# Shaping a nanobody against a BON domain protein

The target is a BON domain-containing protein from Chloroflexota.

Target sequence: MQYNREGLYHLITRALKRNTFTAAEDIEVVVLGEDILLLGSVSDADLIPEAVATVEAVAPFLHVYSQLRVRDERDQSVRA

Starting nanobody, numbered sequentially along the chain: EVQLVESGGGLVQAGGSLRLSCVASGITLGNNLLAWYRQPPGNERDWVATINSEGTAYADSVKGRFTVSRDNAKNTLYLQMNSLEPEDTATYYCWDNRYNIWGQGTLVTVSS

All structures and binding effects here are computed by a model that assesses the interface, and none is measured.

## CDR1 and CDR2

What happens when the starting nanobody, our first baseline, receives L33I+A57L, one edit in CDR1 and one in CDR2? The predicted effect is strongly negative. In the baseline, binder L33 rests against target Y65 and binder A57 against target L32. The variant cannot be placed reliably, so its contacts are unknown. Branching nearer the backbone at 33 or extra bulk at 57 might spoil the fit.

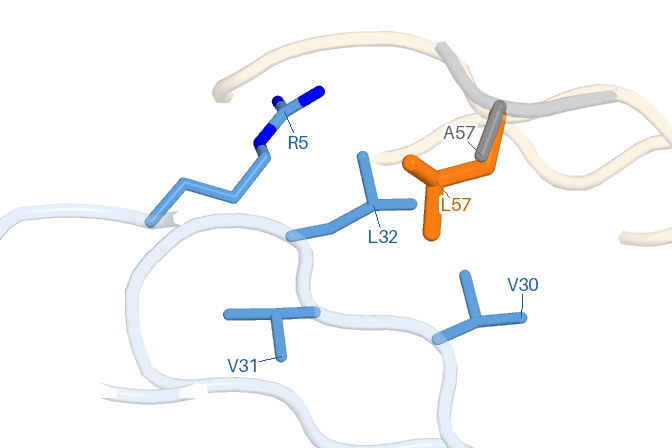
A57L overlaid on the baseline pose near target R5, V30, V31 and L32, with the old side chain gray, the new one orange and target residues blue. These views use one predicted model apiece and draw its polar contacts as dashes; some don't hold up in repeat predictions, and the text doesn't count them.

How about L33F+G55L+A57V, in the same two loops? This variant is far inferior by the score. It enlarges the same two contact residues and puts leucine at binder 55, where glycine only grazed target L32. No dependable pose emerges, but adding hydrophobic bulk near a target leucine is evidently not enough.

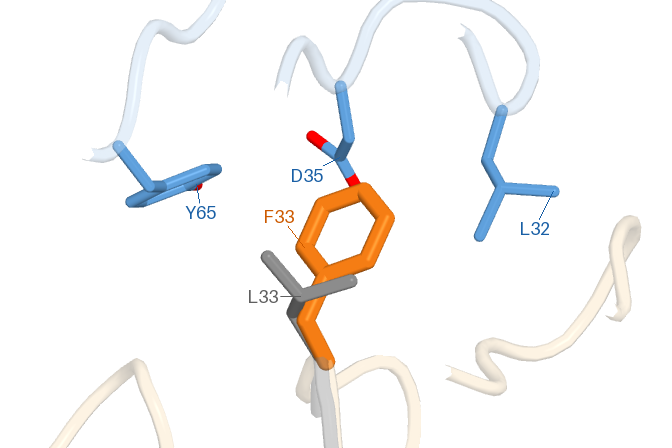
L33F laid onto the baseline pose, with target L32, D35 and Y65.

What if we simply exchange isomers, with L33I+I51L in CDR1 and CDR2? The variant is expected to be a weaker binder. Binder L33 lay against target Y65, while binder I51 hardly reached target L32, and the new arrangement is uncertain. Since size and hydrophobicity barely change, shape probably matters at one or both positions.

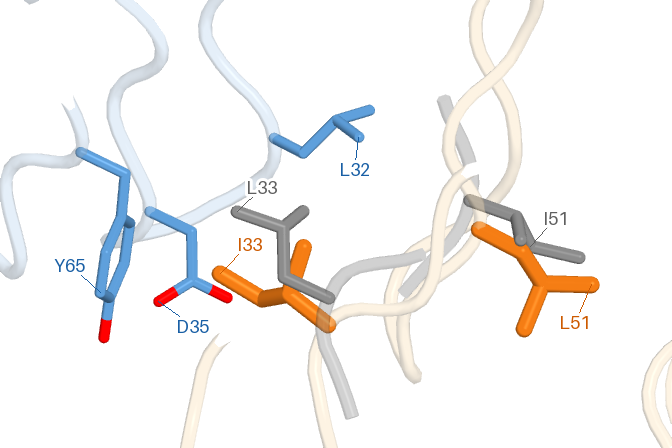
L33I+I51L beside target L32, D35 and Y65.

Staying within CDR2, what do you expect from N52P+T56I? It is computed to be highly unfavorable. Binder N52 touched target L32 and made hydrogen bonds to its backbone and to target D35, whereas binder T56 only brushed target R5 and L32. Proline cannot donate a hydrogen bond and restricts the backbone. That could explain the loss, although the pose is unresolved and T56I may share the blame.

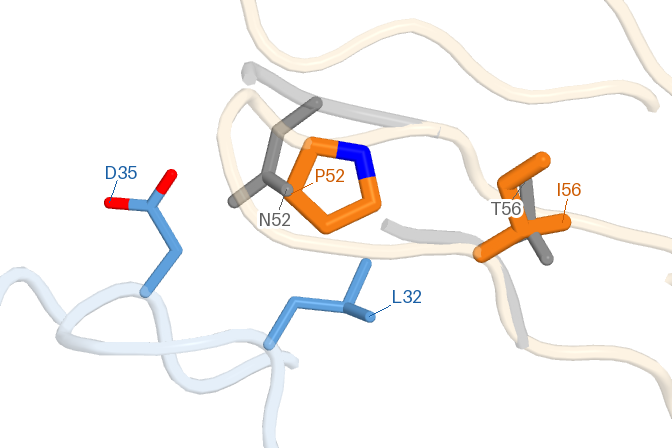
N52P+T56I laid onto the baseline pose, with target L32 and D35.

And T50A+N52D, also in CDR2? This pair outperforms the baseline in silico and is carried forward. Binder A50 keeps threonine's contact with target L32. Binder D52 lies against target L32 and D35, trading asparagine's hydrogen bonds for bonds to the backbone of target G33, E34 and D35. Binder S53 also gains a hydrogen bond to target E34, and binder L33 reaches target L32.

Notice that like charges now sit close together: binder D52 near target D35, and binder E54 near target E34. A carboxylate is a good acceptor for backbone NH groups, which may outweigh the repulsion, though neither edit is tested alone.

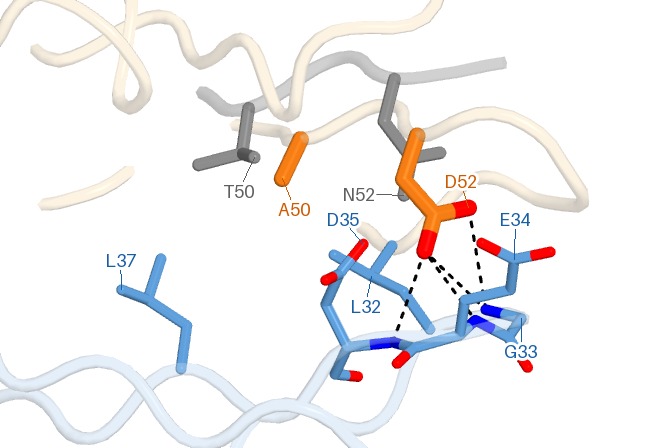
T50A+N52D with target L32, G33, E34, D35 and L37.

## CDR3 and CDR2

From this baseline, how does G55L+N97W fare, with one edit in CDR2 and one in CDR3? It underperforms in silico. Binder G55 skimmed target R5, L32 and G33, and binder N97 leaned on target Y65. Either larger side chain could be hard to accommodate, but there is no trustworthy pose to show which.

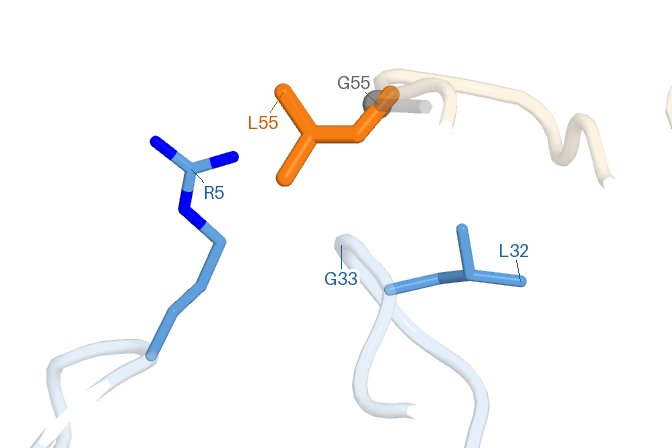
G55L near target R5, L32 and G33.

What does N97H do by itself in CDR3? The predicted effect is about neutral, so the baseline keeps N97. Histidine preserves the packing against target Y65 and adds a hydrogen bond to it. An extra hydrogen bond need not bring a net gain, perhaps because both partners give up bonds to water.

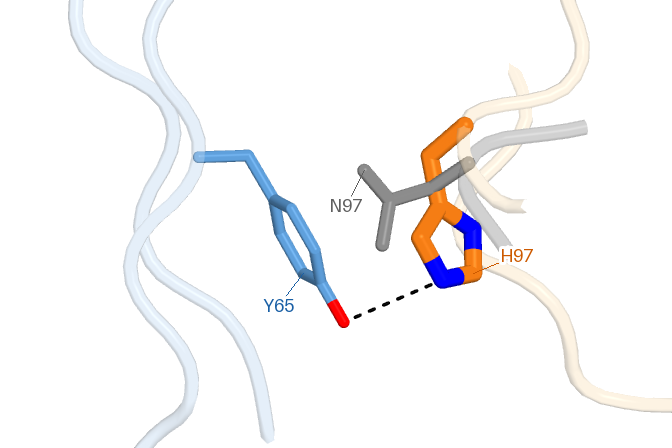
N97H beside target Y65.

Back in CDR2, what about I51F alone? The variant is expected to be a much weaker binder. Binder I51 made only glancing contact with target L32, and the variant has no well-defined pose, so contacts do not explain the result. Position 51 may support the loop's shape in a way that an aromatic ring cannot.

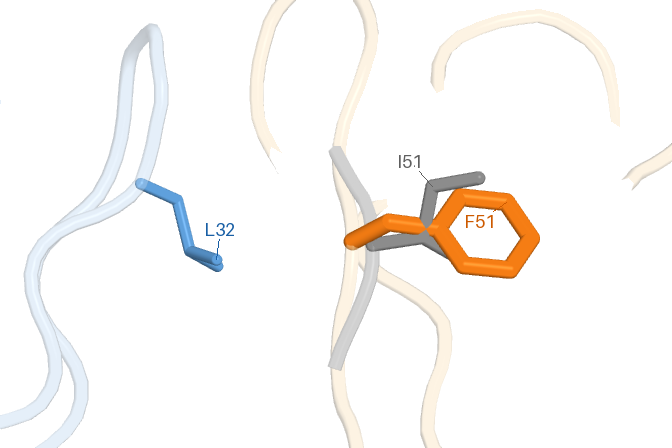
I51F beside target L32.

Suppose we edit both loops with D52Y+G55E+N97Q? The predicted effect is large and negative. Tyrosine removes the carboxylate that bonded to the backbone of target G33 through D35, glutamate adds charge near that acidic loop, and glutamine lengthens the side chain that met target Y65. Losing binder D52 is a plausible cause, but with three edits and no reliable placement it remains a guess.

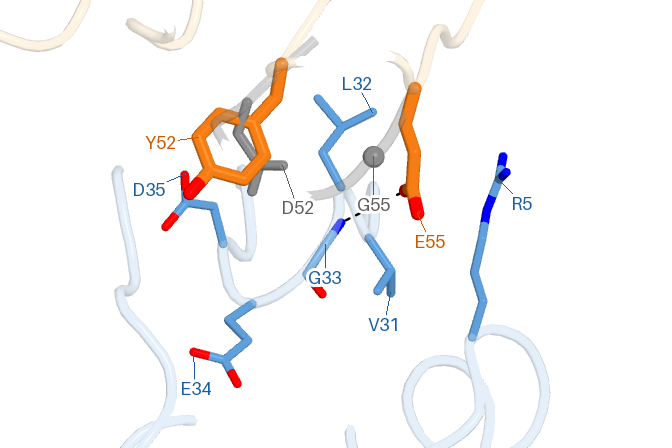
D52Y+G55E with target R5 and V31 through D35.

Where does L33I+A50D+S53G, across CDR1 and CDR2, take us? It underperforms badly in silico. Binder L33 touched target L32, D35 and Y65, binder A50 met target L32, and binder S53 bonded to target E34. The new contacts cannot be assigned. Still, a charge pressed against leucine would probably be costly, and glycine lacks serine's hydroxyl.

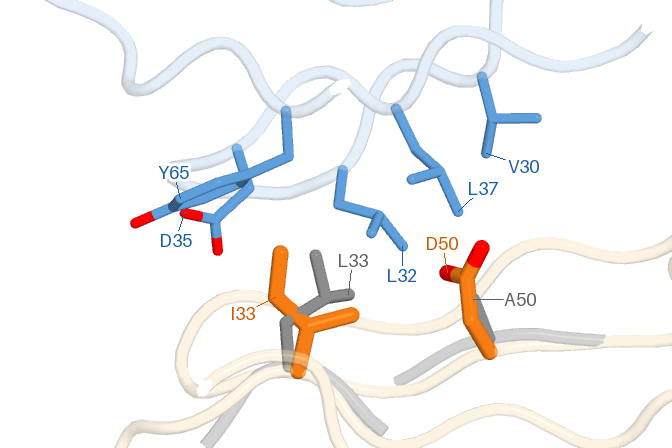
L33I+A50D laid onto the baseline pose, with target V30, L32, D35, L37 and Y65.

What would you guess for G55T+N97H+R98Y, spanning CDR2 and CDR3? It is superior by the score and becomes the baseline. Where glycine made only light contact, binder T55 packs against target R5 and G33 and hydrogen-bonds to the G33 backbone. Binder 97 extends its reach from target Y65 to L37 and Q67 as well. Binder Y98 just grazes target Y65, where arginine had no lasting partner.

Meanwhile, binder L33 loses target L32 and binder W95 loses target L37. Since N97H alone was neutral, threonine's small, hydrogen-bonding side chain is an attractive explanation, but the credit belongs to the combination.

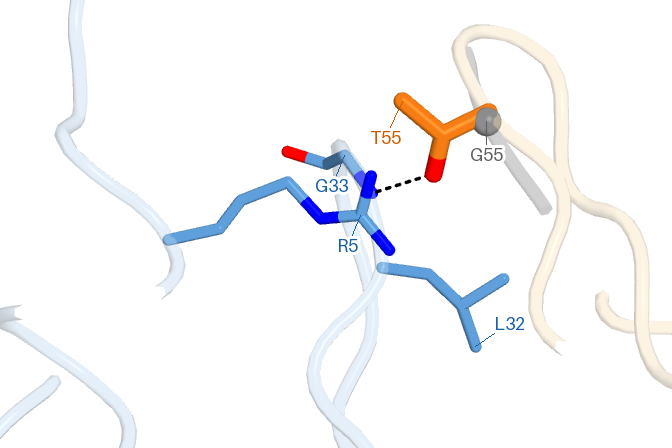
G55T with target R5, L32 and G33.

What follows from T55W at that same CDR2 position? It is computed to be strongly unfavorable. Tryptophan touches target R5, L32 and G33, but the hydrogen bond to the G33 backbone disappears. Binder S53 also loses its bond to target E34, and binder H97 lets go of target L37 and Q67. These distant losses suggest that the large ring shifts how the nanobody sits.

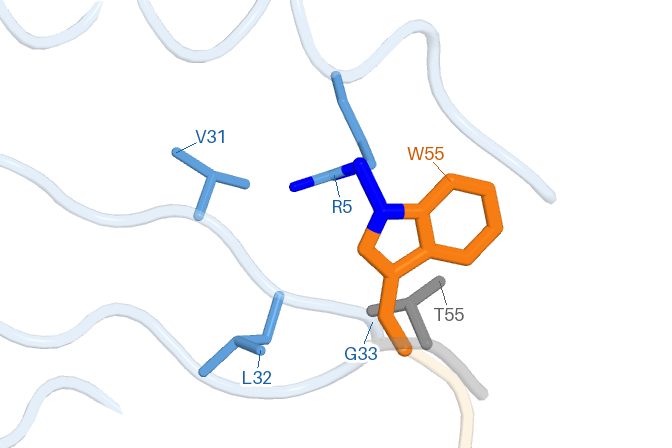
T55W with target R5, V31, L32 and G33.

## The target's strand face and neighboring loops

How does W95F, exchanging one aromatic for another in CDR3, turn out? This variant is expected to be a stronger binder, and it is our next baseline. Binder F95 rests on target Q67, as tryptophan did. Binder L33 regains target L32, while binder S53 loses its bond to target E34 and binder H97 loses target Q67. The gain belongs to this single edit, although the mixed contact changes do not clearly explain it. The smaller ring may let the surfaces settle together.

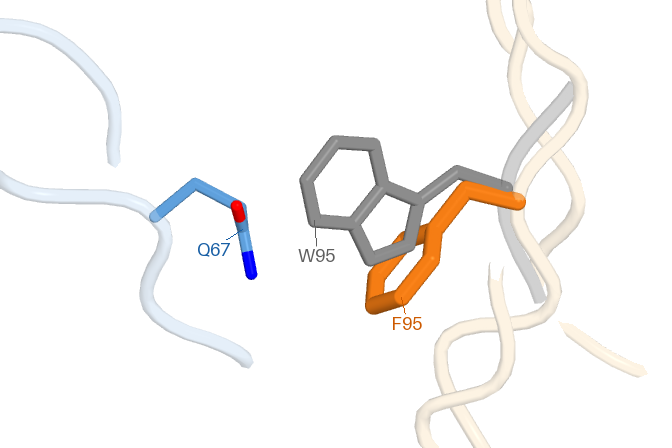
W95F beside target Q67.

What comes of A50L+T55F in CDR2? The variant is much inferior by the score. Binder A50 sat against target L32, and binder T55 engaged target R5, L32 and G33. Now the nanobody is modelled in a different pose, with its L50 on target H10 and L11 and its F55 on target R14. The original site may lack room for the larger pair.

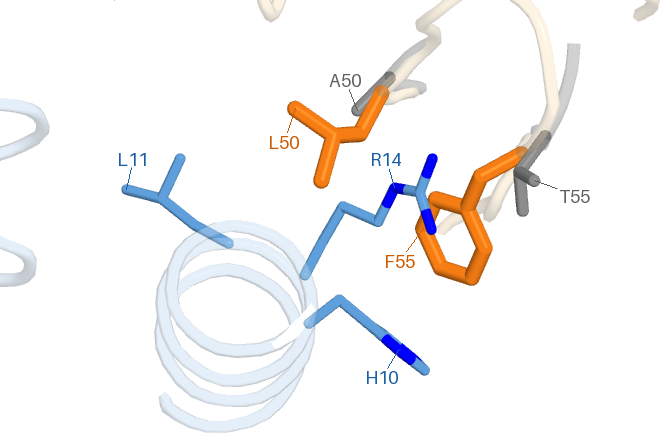
A50L+T55F with target H10, L11 and R14, the old binder laid onto the new pose.

Then what of T55I+H97F, in CDR2 and CDR3? The predicted effect is negative. Binder I55 retains the packing on target R5, L32 and G33 but loses the bond to the G33 backbone. Binder F97 keeps target L37 and Y65 and adds Q67. Binder L33 parts from target L32, and the backbone of binder T56 no longer bonds to target R5. Isoleucine branches like threonine but has no hydroxyl, which suggests that this group matters, though H97F may contribute.

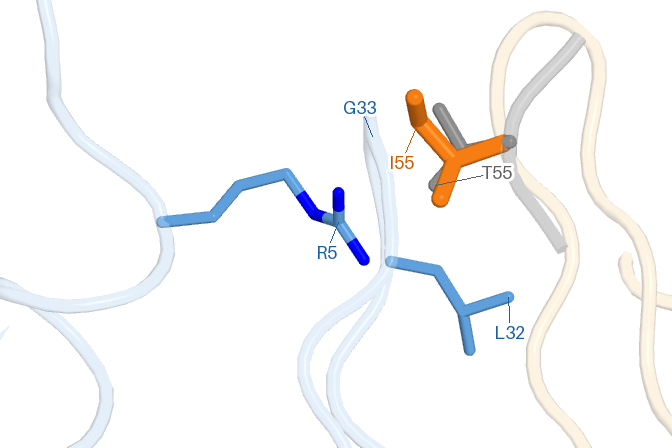
T55I with target R5, L32 and G33.

What happens with A50L+F95W+Y98R, a CDR2 edit joined to two CDR3 reversions? It is computed to be very unfavorable. Binder A50 contacted target L32, binder F95 met target Q67, and binder Y98 scarcely touched target Y65. Their replacements cannot be located with confidence. The variant undoes the favorable W95F, and leucine may crowd position 50, but the effects cannot be separated.

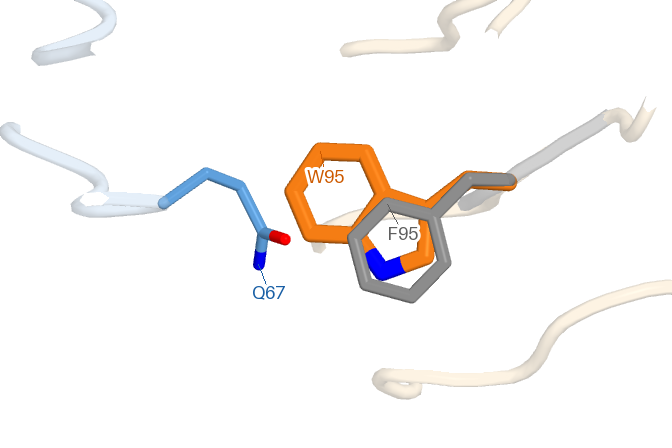
F95W laid onto the baseline pose, with target Q67.

## The whole interface

The best design carries T50A+N52D+G55T+W95F+N97H+R98Y. It is far superior to the start by the score, and its interface is predicted with confidence.

Final sequence: EVQLVESGGGLVQAGGSLRLSCVASGITLGNNLLAWYRQPPGNERDWVAAIDSETTAYADSVKGRFTVSRDNAKNTLYLQMNSLEPEDTATYYCFDHYYNIWGQGTLVTVSS

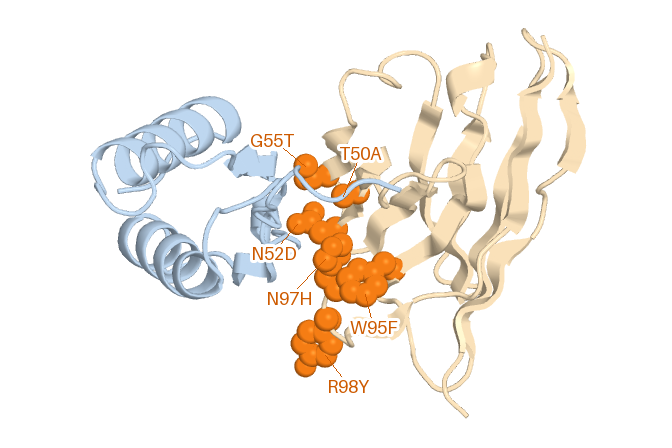
The final complex, with the target pale blue, the binder pale orange and side chains that differ from the start as orange spheres.

So what does this target want? Around its loop at L32 to E34 and the adjoining D35, the predictions favor compact CDR2 side chains and hydrogen bonds to the target backbone. Binder A50 and A57 offer small nonpolar surfaces to target L32. Binder D52 bonds to the backbone of target G33 through D35 despite the nearby negative charge. Binder T55 adds a bond to target G33, and the backbone of binder T56 holds target R5.

Across the strands and nearby loops, the favored design relies mostly on hydrophobic and aromatic packing. Binder L33 spans target L32, D35 and Y65, and binder H97 covers target L37 and Y65. At binder 95, facing target Q67, phenylalanine is preferred to tryptophan. The framework, never edited, contributes too: binder W47 meets target V30, L37 and L39, binder Y37 meets target L39 and Q67, and binder E44 forms a salt bridge with target R69.

The predictions argue most directly against phenylalanine at binder 51 and tryptophan at 55. Less directly, from combined edits, they discourage replacing binder L33 or D52, putting bulk or charge at 50 or 55, and enlarging 57. They favor a CDR2 that fits closely around target L32 and keeps its hydrogen bonds to the neighboring backbone.